# Substitutions in a minibinder against archaeal transcription factor E

The target was transcription factor E from Archaea: MVSGEELAKTPAFERILNRVGGEHGSKVAKVLLDKGEATDEEIANEIDVRLNLVRKILYDLYDNQVVDYRRTRDKETGWYIYYWHVEPDRALELLNDNKRTLLGKLKDRLEHEQSTLFFTCCNDCPRLEFDEAVEQNFECPKCGEKMQEFDNSGIIKALESQIETLEQELRGTS

The starting minibinder was: QKEKKKISLKVIMKWIIKWFLKDFEEDEEKNGGGHDDDDDDDDDKDEKYGSTQLIIIFDIFLDLFERFAKKEQ

The predicted pose of the binder on its target:
């Protein structure tokens, strides 16, 4: 079982909350984690933000499965009262699913960069794969200069580093 | 140890970002935008995650790039 406090300490998650919920997204989530659950009015009072803005933030977080609600009927008015809470397991799984998606794309690109010869001229022109360069008789389609094999070892190194970092982070969830 | 030629981090970032955006567009290309003959597909059943998911994945990628850039400094 994942604790909401451990999730809130992750800097990448705080950044995602503020991107999804705007300037106050992480503040809204922090109130919910501290209280366990809260109404939009309680959150607005706690962080001193207008109620309508808090509502927008909550629905943006809800659309991204970071928060959910339960509702109850007020016996005196007949209206529903919404009590919001963070879903820490779903929020963590959302983050990890997106990391896995990125990891797969990075691995596919790395394999392509390792198994393909690339060609370019030295003038910031397009980088072509071998088959494309053959079709152009190794002449740059932009400037006409002769293309030479491009050393992509720096790109490969960057991809390998990013893959290793993601794998280490995902391994820490098992 | 001989001084190595440094590939610009901006060039590396440009190529990886360009590839990433193009690859993600291909995953969403199933949605014919116009009315010409694309009404036969029905991708309104599970497309709802695309724009927010792309933003989240891109933020993860930028964080990785920043860490890589610091490591190379």
């Amino acid at each position: 079982m994942v604790s909401g406090e451990e999730l809130a300490k992750t800097p990448a998650f705080e950044r995602i909350l503020n991107r999804v919920g705007g300037e106050h997204g992480s503040k809204v989530a922090k109130v919910l984690l501290d209280k366990g659950e809260a109404t939009d009015e309680e959150i607005a009072n706690e962080i001193d933000v207008r109620l309508n803005l808090v509502r927008k933030i909550l629905y943006d977080l809800y659309d991204n499965q970071v928060v959910d609600y339960r509702r109850t009927r007020d016996k005196e008015t007949g209206w529903y009262i919404y009590y919001w809470h963070v879903e820490p397991d779903r929020a963590l799984e959302l983050l990890n699913d997106n990391k896995r998606t990125l990891l797969g794309k990075l691995k596919d690109r790395l394999e392509h960069e390792q198994s393909t010869l690339f060609f370019t001229c030295c003038n910031d022109c397009p980088r072509l794969e071998f088959d494309e360069a053959v079709e152009q008789n190794f002449e740059c389609p932009k400037c006409g200069e002769k293309m030479q094999e491009f050393d992509n070892s720096g790109i490969i190194k960057a991809l390998e580093s990013q893959i290793e970092t993601l794998e280490q982070e995902l391994r820490g969830t098992s | 140890q001989k001084e190595k030629k440094k590939i610009s981090l901006k060039v590396i970032m440009k190529w990886i970002i360009k590839w990433f955006l193009k690859d993600f567009e291909e995953d969403e290309e199933k949605n014919g935008g116009g009315h010409d003959d694309d009404d036969d597909d029905d991708d309104d059943k599970d497309e709802k995650y695309g724009s927010t998911q792309l933003i989240i994945i891109f933020d993860i990628f930028l964080d990785l790039f920043e860490r890589f850039a610091k490591k190379e400094q």

All structures and binding effects described here were computed, and none was measured.

## 1. I57A/I60F/R67T/E72Q

Predicted binding was weaker than for the starting design, which remained the baseline. On the binder's second helix, Ile57 and Ile60 had packed against the target's Asn98 and Leu102, while Arg67 and Glu72 formed salt bridges to its Glu169 and Lys157. Shrinking one isoleucine and enlarging the other may have spoiled the fit, but the variant could not be placed reliably enough to tell.

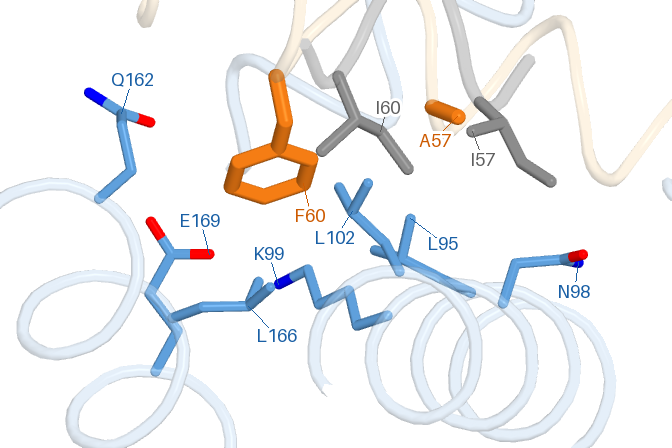
I60F and I57A near the target's Leu95, Asn98, Lys99 and Leu102, with old side chains gray, new ones orange and target residues blue. In every panel, a dashed line is a polar contact in that particular model; the discussion ignores those that don't recur across predictions.

## 2. F20M/Q53R/F65Y/R67N

This variant was expected to be a weaker binder and was dropped. Phe20, on the binder's first helix, had rested on the target's Leu102 and Lys105, and Gln53 had hydrogen-bonded to the target's Asn98. Both were replaced along with the Arg67 charge, and an uncertain binding mode left the cause open.

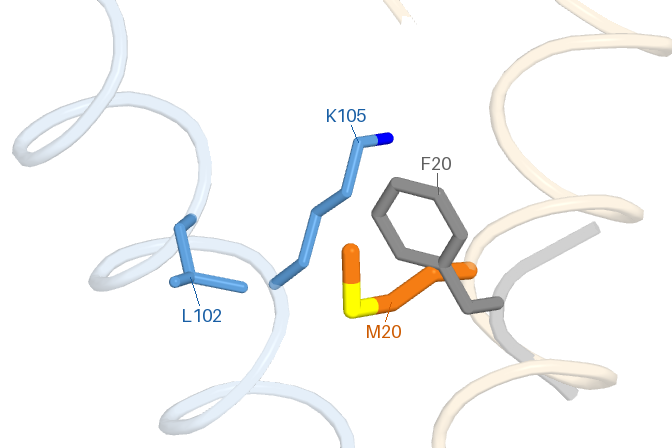
F20M beside the target's Leu102 and Lys105.

## 3. I55G/I56H/F68S/E72Y

The predicted effect was negative, so the baseline stood. The binder's Ile55 had leaned on target Arg19, its Ile56 on target Ile16 and Asn98, and its Phe68 on target Ala158 and Ser161. Stripping so much nonpolar surface from the second helix was a plausible cost, though no dependable complex emerged to show it.

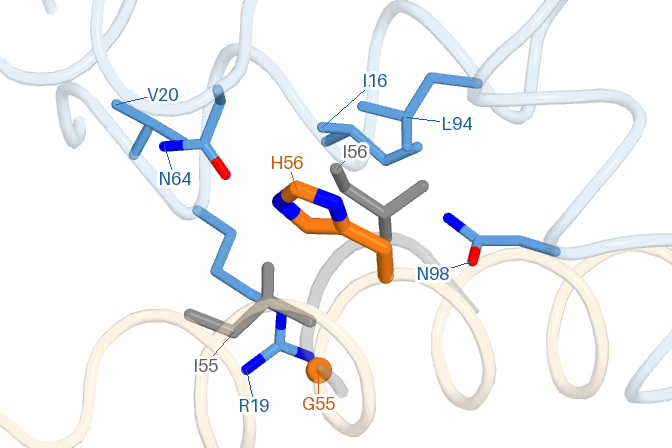
I56H and I55G near the target's Ile16, Arg19 and Asn98.

## 4. D27E/F61M/L64A/F65Q

By the model, this variant was far less likely to bind, and it was discarded. The binder's Phe61 had contacted target Leu102, and its Leu64 had lain against target Gln162, Thr165 and Leu166. Trimming both could have hollowed out the interface, but the variant's position was unresolved and no single substitution could be blamed.

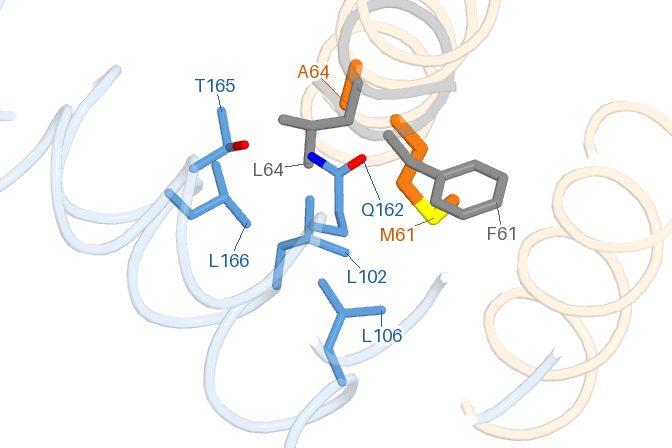
L64A and F61M near the target's Leu102, Gln162, Thr165 and Leu166.

## 5. Y49V

Predicted binding was essentially unchanged, and Tyr49 was kept. Neither tyrosine nor valine at this second-helix position held a lasting contact with the target, which probably explained the indifference. Elsewhere, the binder's Ile12 picked up target Gly154, while its Phe20 and Thr52 lost target Lys105 and Asn64, respectively.

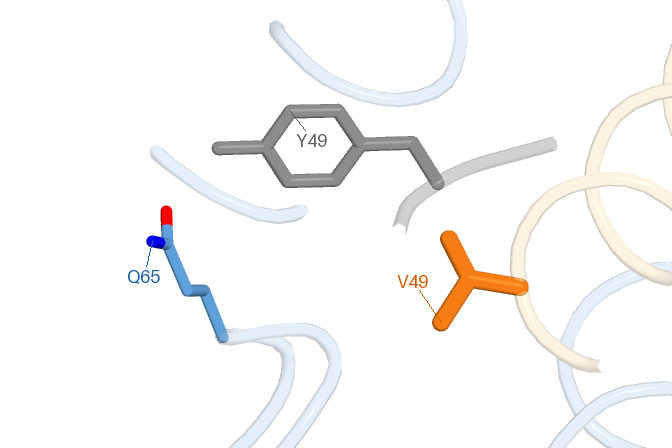
Y49V with the target's Gln65.

## 6. D27Y

The predicted effect was about neutral, and the substitution was not adopted. The binder's Asp27 had formed a salt bridge with target Lys105, and tyrosine packed against that lysine instead. Lysine offers a hydrocarbon stem as well as a charged tip, so one kind of contact may have compensated for the other.

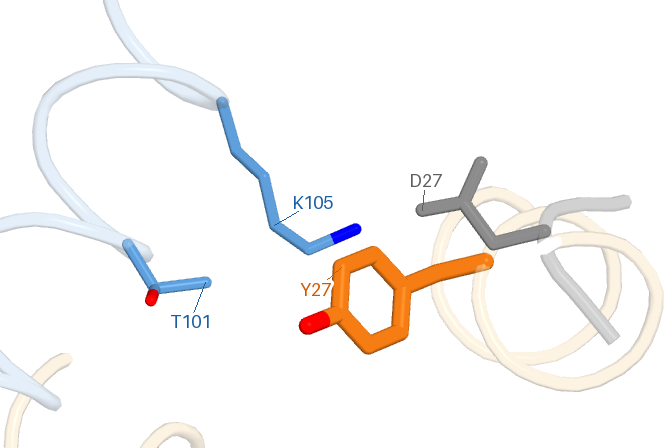
D27Y beside the target's Thr101 and Lys105.

## 7. T52V/R67Q/F68W/E72Q

This variant was expected to bind about as well as the baseline, which stayed in place. The glutamines at binder positions 67 and 72 gave up the salt bridges to target Glu169 and Lys157. The binder's Trp68 still reached target Ala158, while its Val52 only grazed target Val20 and Asn64. The two ion pairs therefore seemed dispensable, at least in this combination.

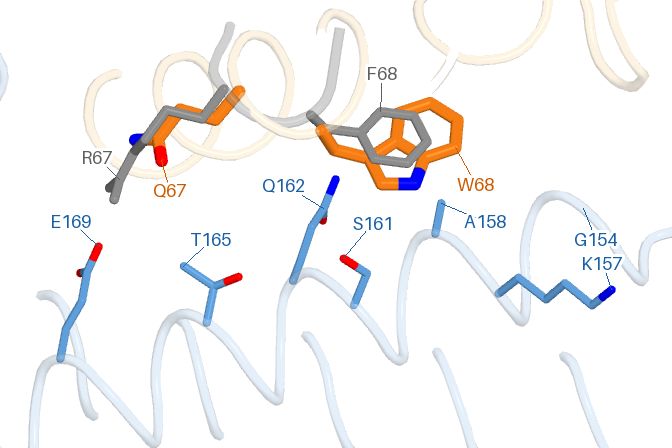
F68W and R67Q near the target's Lys157, Ala158, Ser161 and Glu169.

## 8. I16T/D23L/I55N/L64Q

The set was computed to be unfavorable and was rejected. Polar residues replaced the binder's Ile16, Ile55 and Leu64, which had touched target Leu159, Arg19 and the surface around Leu166, respectively. The binder's Asp23 also lost the charge that paired with target Lys105. Reduced hydrophobic packing was one possible cause, but the model settled on no convincing arrangement.

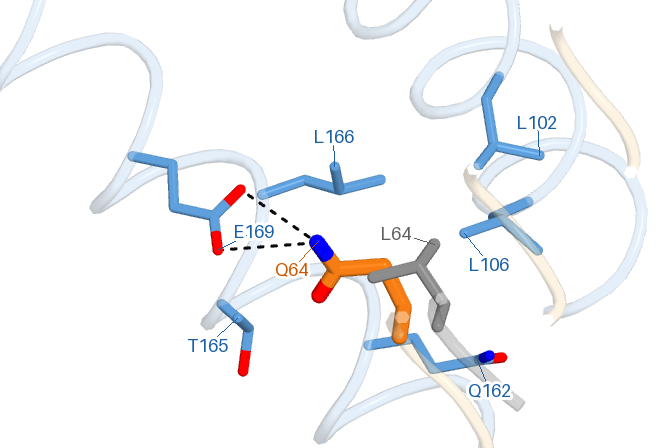
L64Q near the target's Gln162, Thr165 and Leu166.

## 9. Q53K/I56M/I57K/F65Y

Predicted binding was weaker, and the baseline was retained. The binder's Gln53, Ile56 and Ile57 had all met target Asn98, with Ile57 also covering target Thr101 and Leu102. Two new lysines facing a helix that already carried Lys99 and Lys105 could have been repelled, although no trustworthy structure was available to check this.

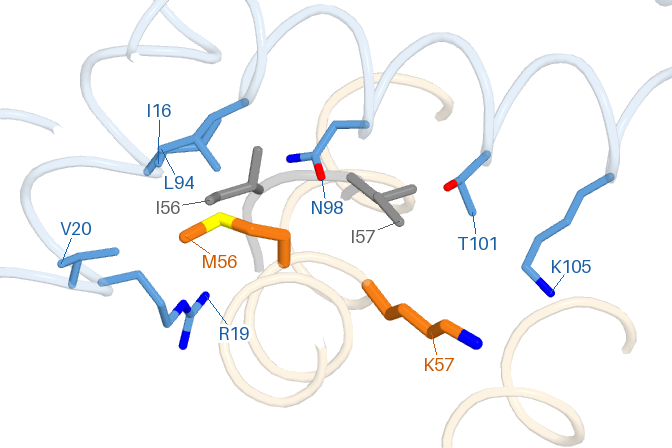
I56M and I57K near the target's Ile16, Asn98, Thr101 and Lys105.

## 10. D23L/Q53G/I57M/E72D

The variant was about as likely to bind as the baseline, by the model, and was not carried forward. The binder's Met57 preserved the isoleucine's packing on target Asn98, Thr101 and Leu102, and its Asp72 kept the salt bridge to target Lys157. Leu23 traded an ion pair with target Lys105 for packing, and Gly53 lost the hydrogen bond to target Asn98. Conserved packing, perhaps helped by a new salt bridge from binder Lys14 to target Asp124, may have offset the losses.

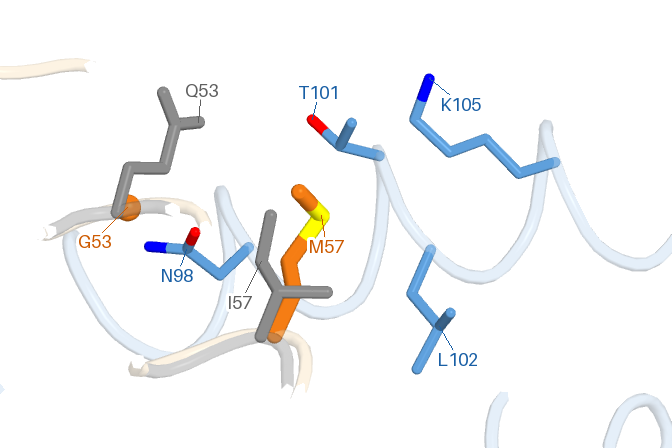
I57M and Q53G beside the target's Asn98, Thr101, Leu102 and Lys105.

## 11. L64Q

On its own, this substitution had a negative predicted effect, so Leu64 stayed. The binder's glutamine still lay on target Thr165 and Leu166 and added a hydrogen bond to Glu169, but it no longer packed on Gln162. The new bond evidently did not compensate, perhaps because a long, flexible amide fitted this site poorly. The same substitution may have contributed to the result of variant 8.

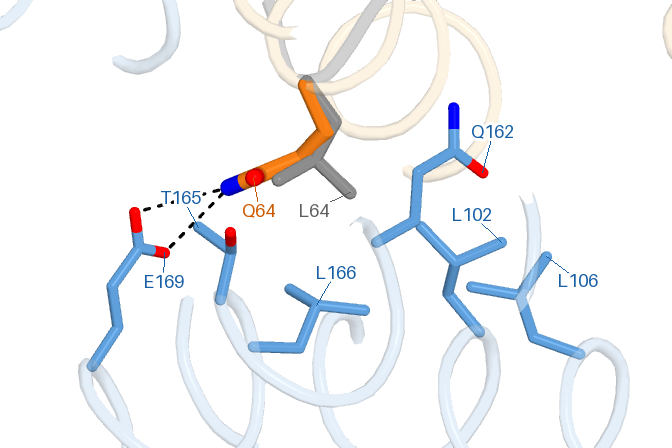
L64Q with the target's Gln162, Thr165, Leu166 and Glu169.

## 12. F20H/I57V/F61M/F68M

This variant was expected to be a weaker binder and was set aside. The binder's Phe20, Ile57 and Phe61 had converged on target Leu102, while its Phe68 covered target Ala158 and Ser161. The replacements were smaller, more flexible or more polar, which may have loosened that packing. The modelled complex was too uncertain to separate their effects.

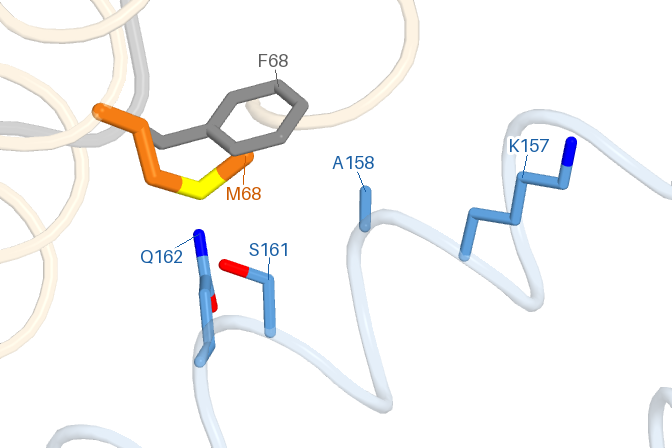
F68M near the target's Lys157, Ala158, Ser161 and Gln162.

## 13. I55V

Predicted binding hardly moved, and the baseline was unchanged. Valine at binder position 55 packed against target Arg19 just as isoleucine had, suggesting that the extra carbon contributed little.

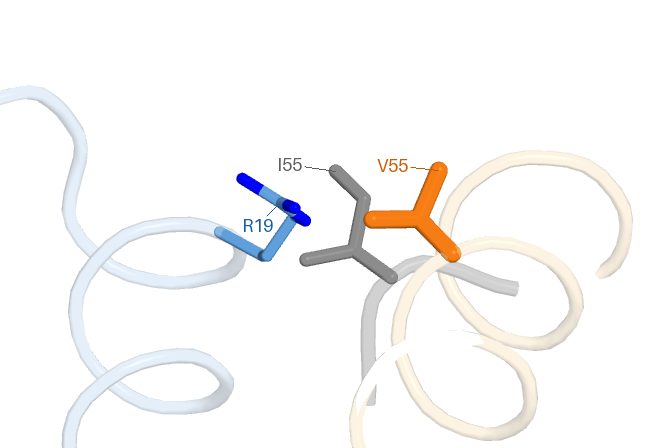
I55V beside the target's Arg19.

## 14. F65L

Predicted binding was stronger, and this variant became the baseline. Phenylalanine and leucine at binder position 65 both merely brushed target Gln162, so local contacts did not explain the gain. On the first helix, the binder's Val11, Ile12 and Ile16 gained packing on target Asn123, Gly154 and Ile155, respectively, while a few other contacts lapsed. Similar shifts had appeared in neutral variants, making them weak evidence for a cause.

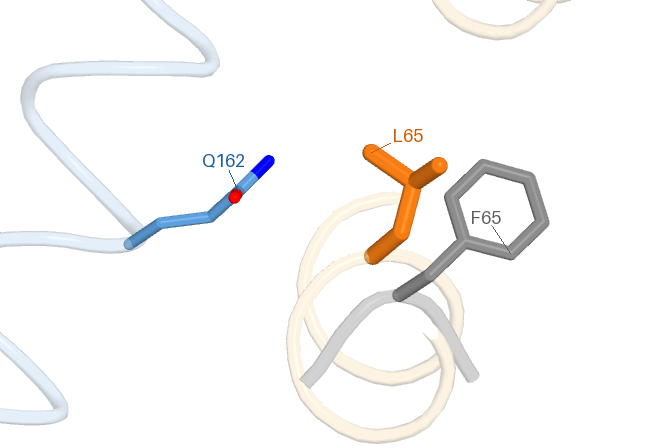
F65L beside the target's Gln162.

## 15. V11N/W15R/I55G/L64T

Added to F65L, these substitutions were computed to be strongly favorable, and all four entered the baseline. On the first helix, Asn11 gave up valine's contacts with target Asn123 and Phe150. The binder's Arg15 kept tryptophan's packing on target Phe150 and Ile155 and hydrogen-bonded to the backbone of target Cys125, despite sitting near the like charge of target Arg127.

On the second helix, Gly55 replaced side-chain packing on target Arg19 with a backbone hydrogen bond. Thr64 retained leucine's contacts with target Gln162, Thr165 and Leu166 and added a hydrogen bond to Gln162, as did the backbone of binder Phe61. Unlike glutamine, the compact threonine thus gained a polar partner without giving up a packing partner. Combining the two kinds of contact may have driven the gain, but none of the four substitutions was tested alone, and I55G had also appeared in the unfavorable variant 3.

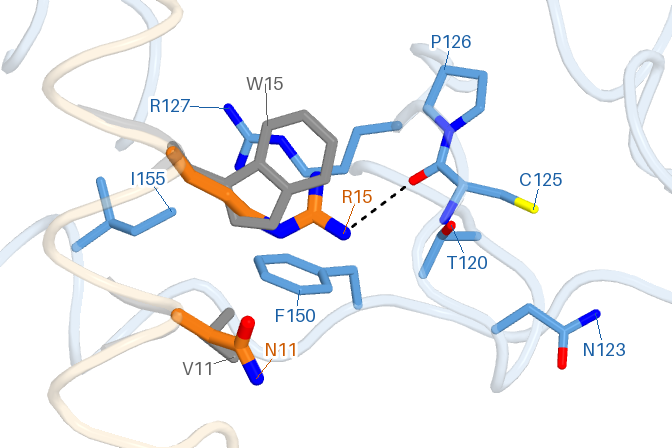
W15R and V11N near the target's Asn123, Cys125, Arg127, Phe150 and Ile155.

## 16. W19F/L65F/R67V/F68D

Predicted binding was much weaker than for the new baseline, which was kept. The binder's Trp19 had spanned target Lys105, Leu106 and Arg109, its Arg67 had engaged target Thr165 and Glu169, and its Phe68 had covered target Lys157, Ala158 and Ser161. Shrinking one aromatic and replacing the other with a charge probably cost packing, and the favorable F65L was reversed as well. Without a credible placement, the loss could not be apportioned.

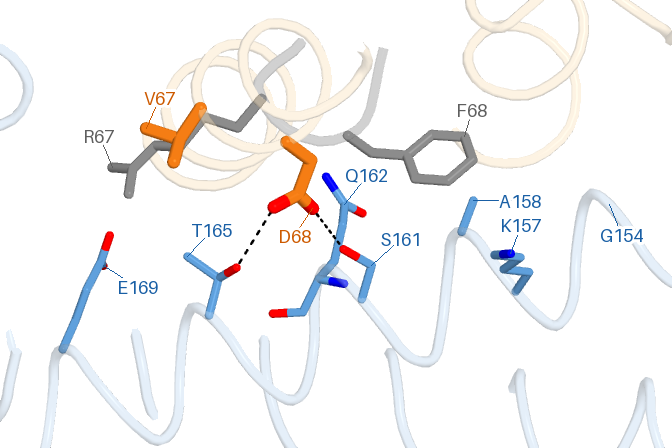
F68D and R67V near the target's Lys157, Ala158, Ser161 and Glu169.

## What the predictions favored

The best design was variant 15, carrying V11N/W15R/I55G/L64T/F65L. It had a confidently modelled interface and was expected to bind far more strongly than the starting design.

Its sequence was: QKEKKKISLKNIMKRIIKWFLKDFEEDEEKNGGGHDDDDDDDDDKDEKYGSTQLGIIFDIFLDTLERFAKKEQ

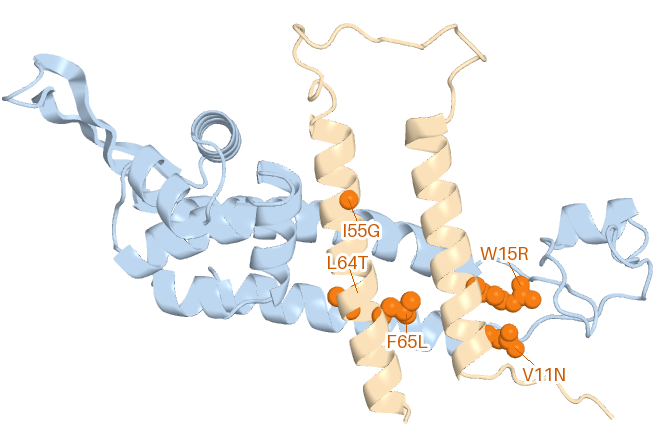
The whole final complex, with the target pale blue, the binder pale orange and side chains that differ from the start as orange spheres.

The predictions favored a hydrophobic face against the target's helix from Leu95 to Arg109, supplied by binder Trp19, Phe20, Ile56, Ile57, Ile60 and Phe61. Methionine was tolerated at 57, and either phenylalanine or tryptophan at 68 served to cover target Ala158. The evidence for these positions came from combined substitutions.

Around that core, the best design paired packing with hydrogen bonds, using binder Arg15 at the target's Cys125 and Phe150, and Thr64 at its Gln162. Leucine was preferred to phenylalanine at binder position 65, while position 55 needed no large side chain. The salt bridges from binder positions 23, 27, 67 and 72 appeared replaceable.

The model argued against glutamine at binder position 64, and against shrinking several core side chains or making them polar at once.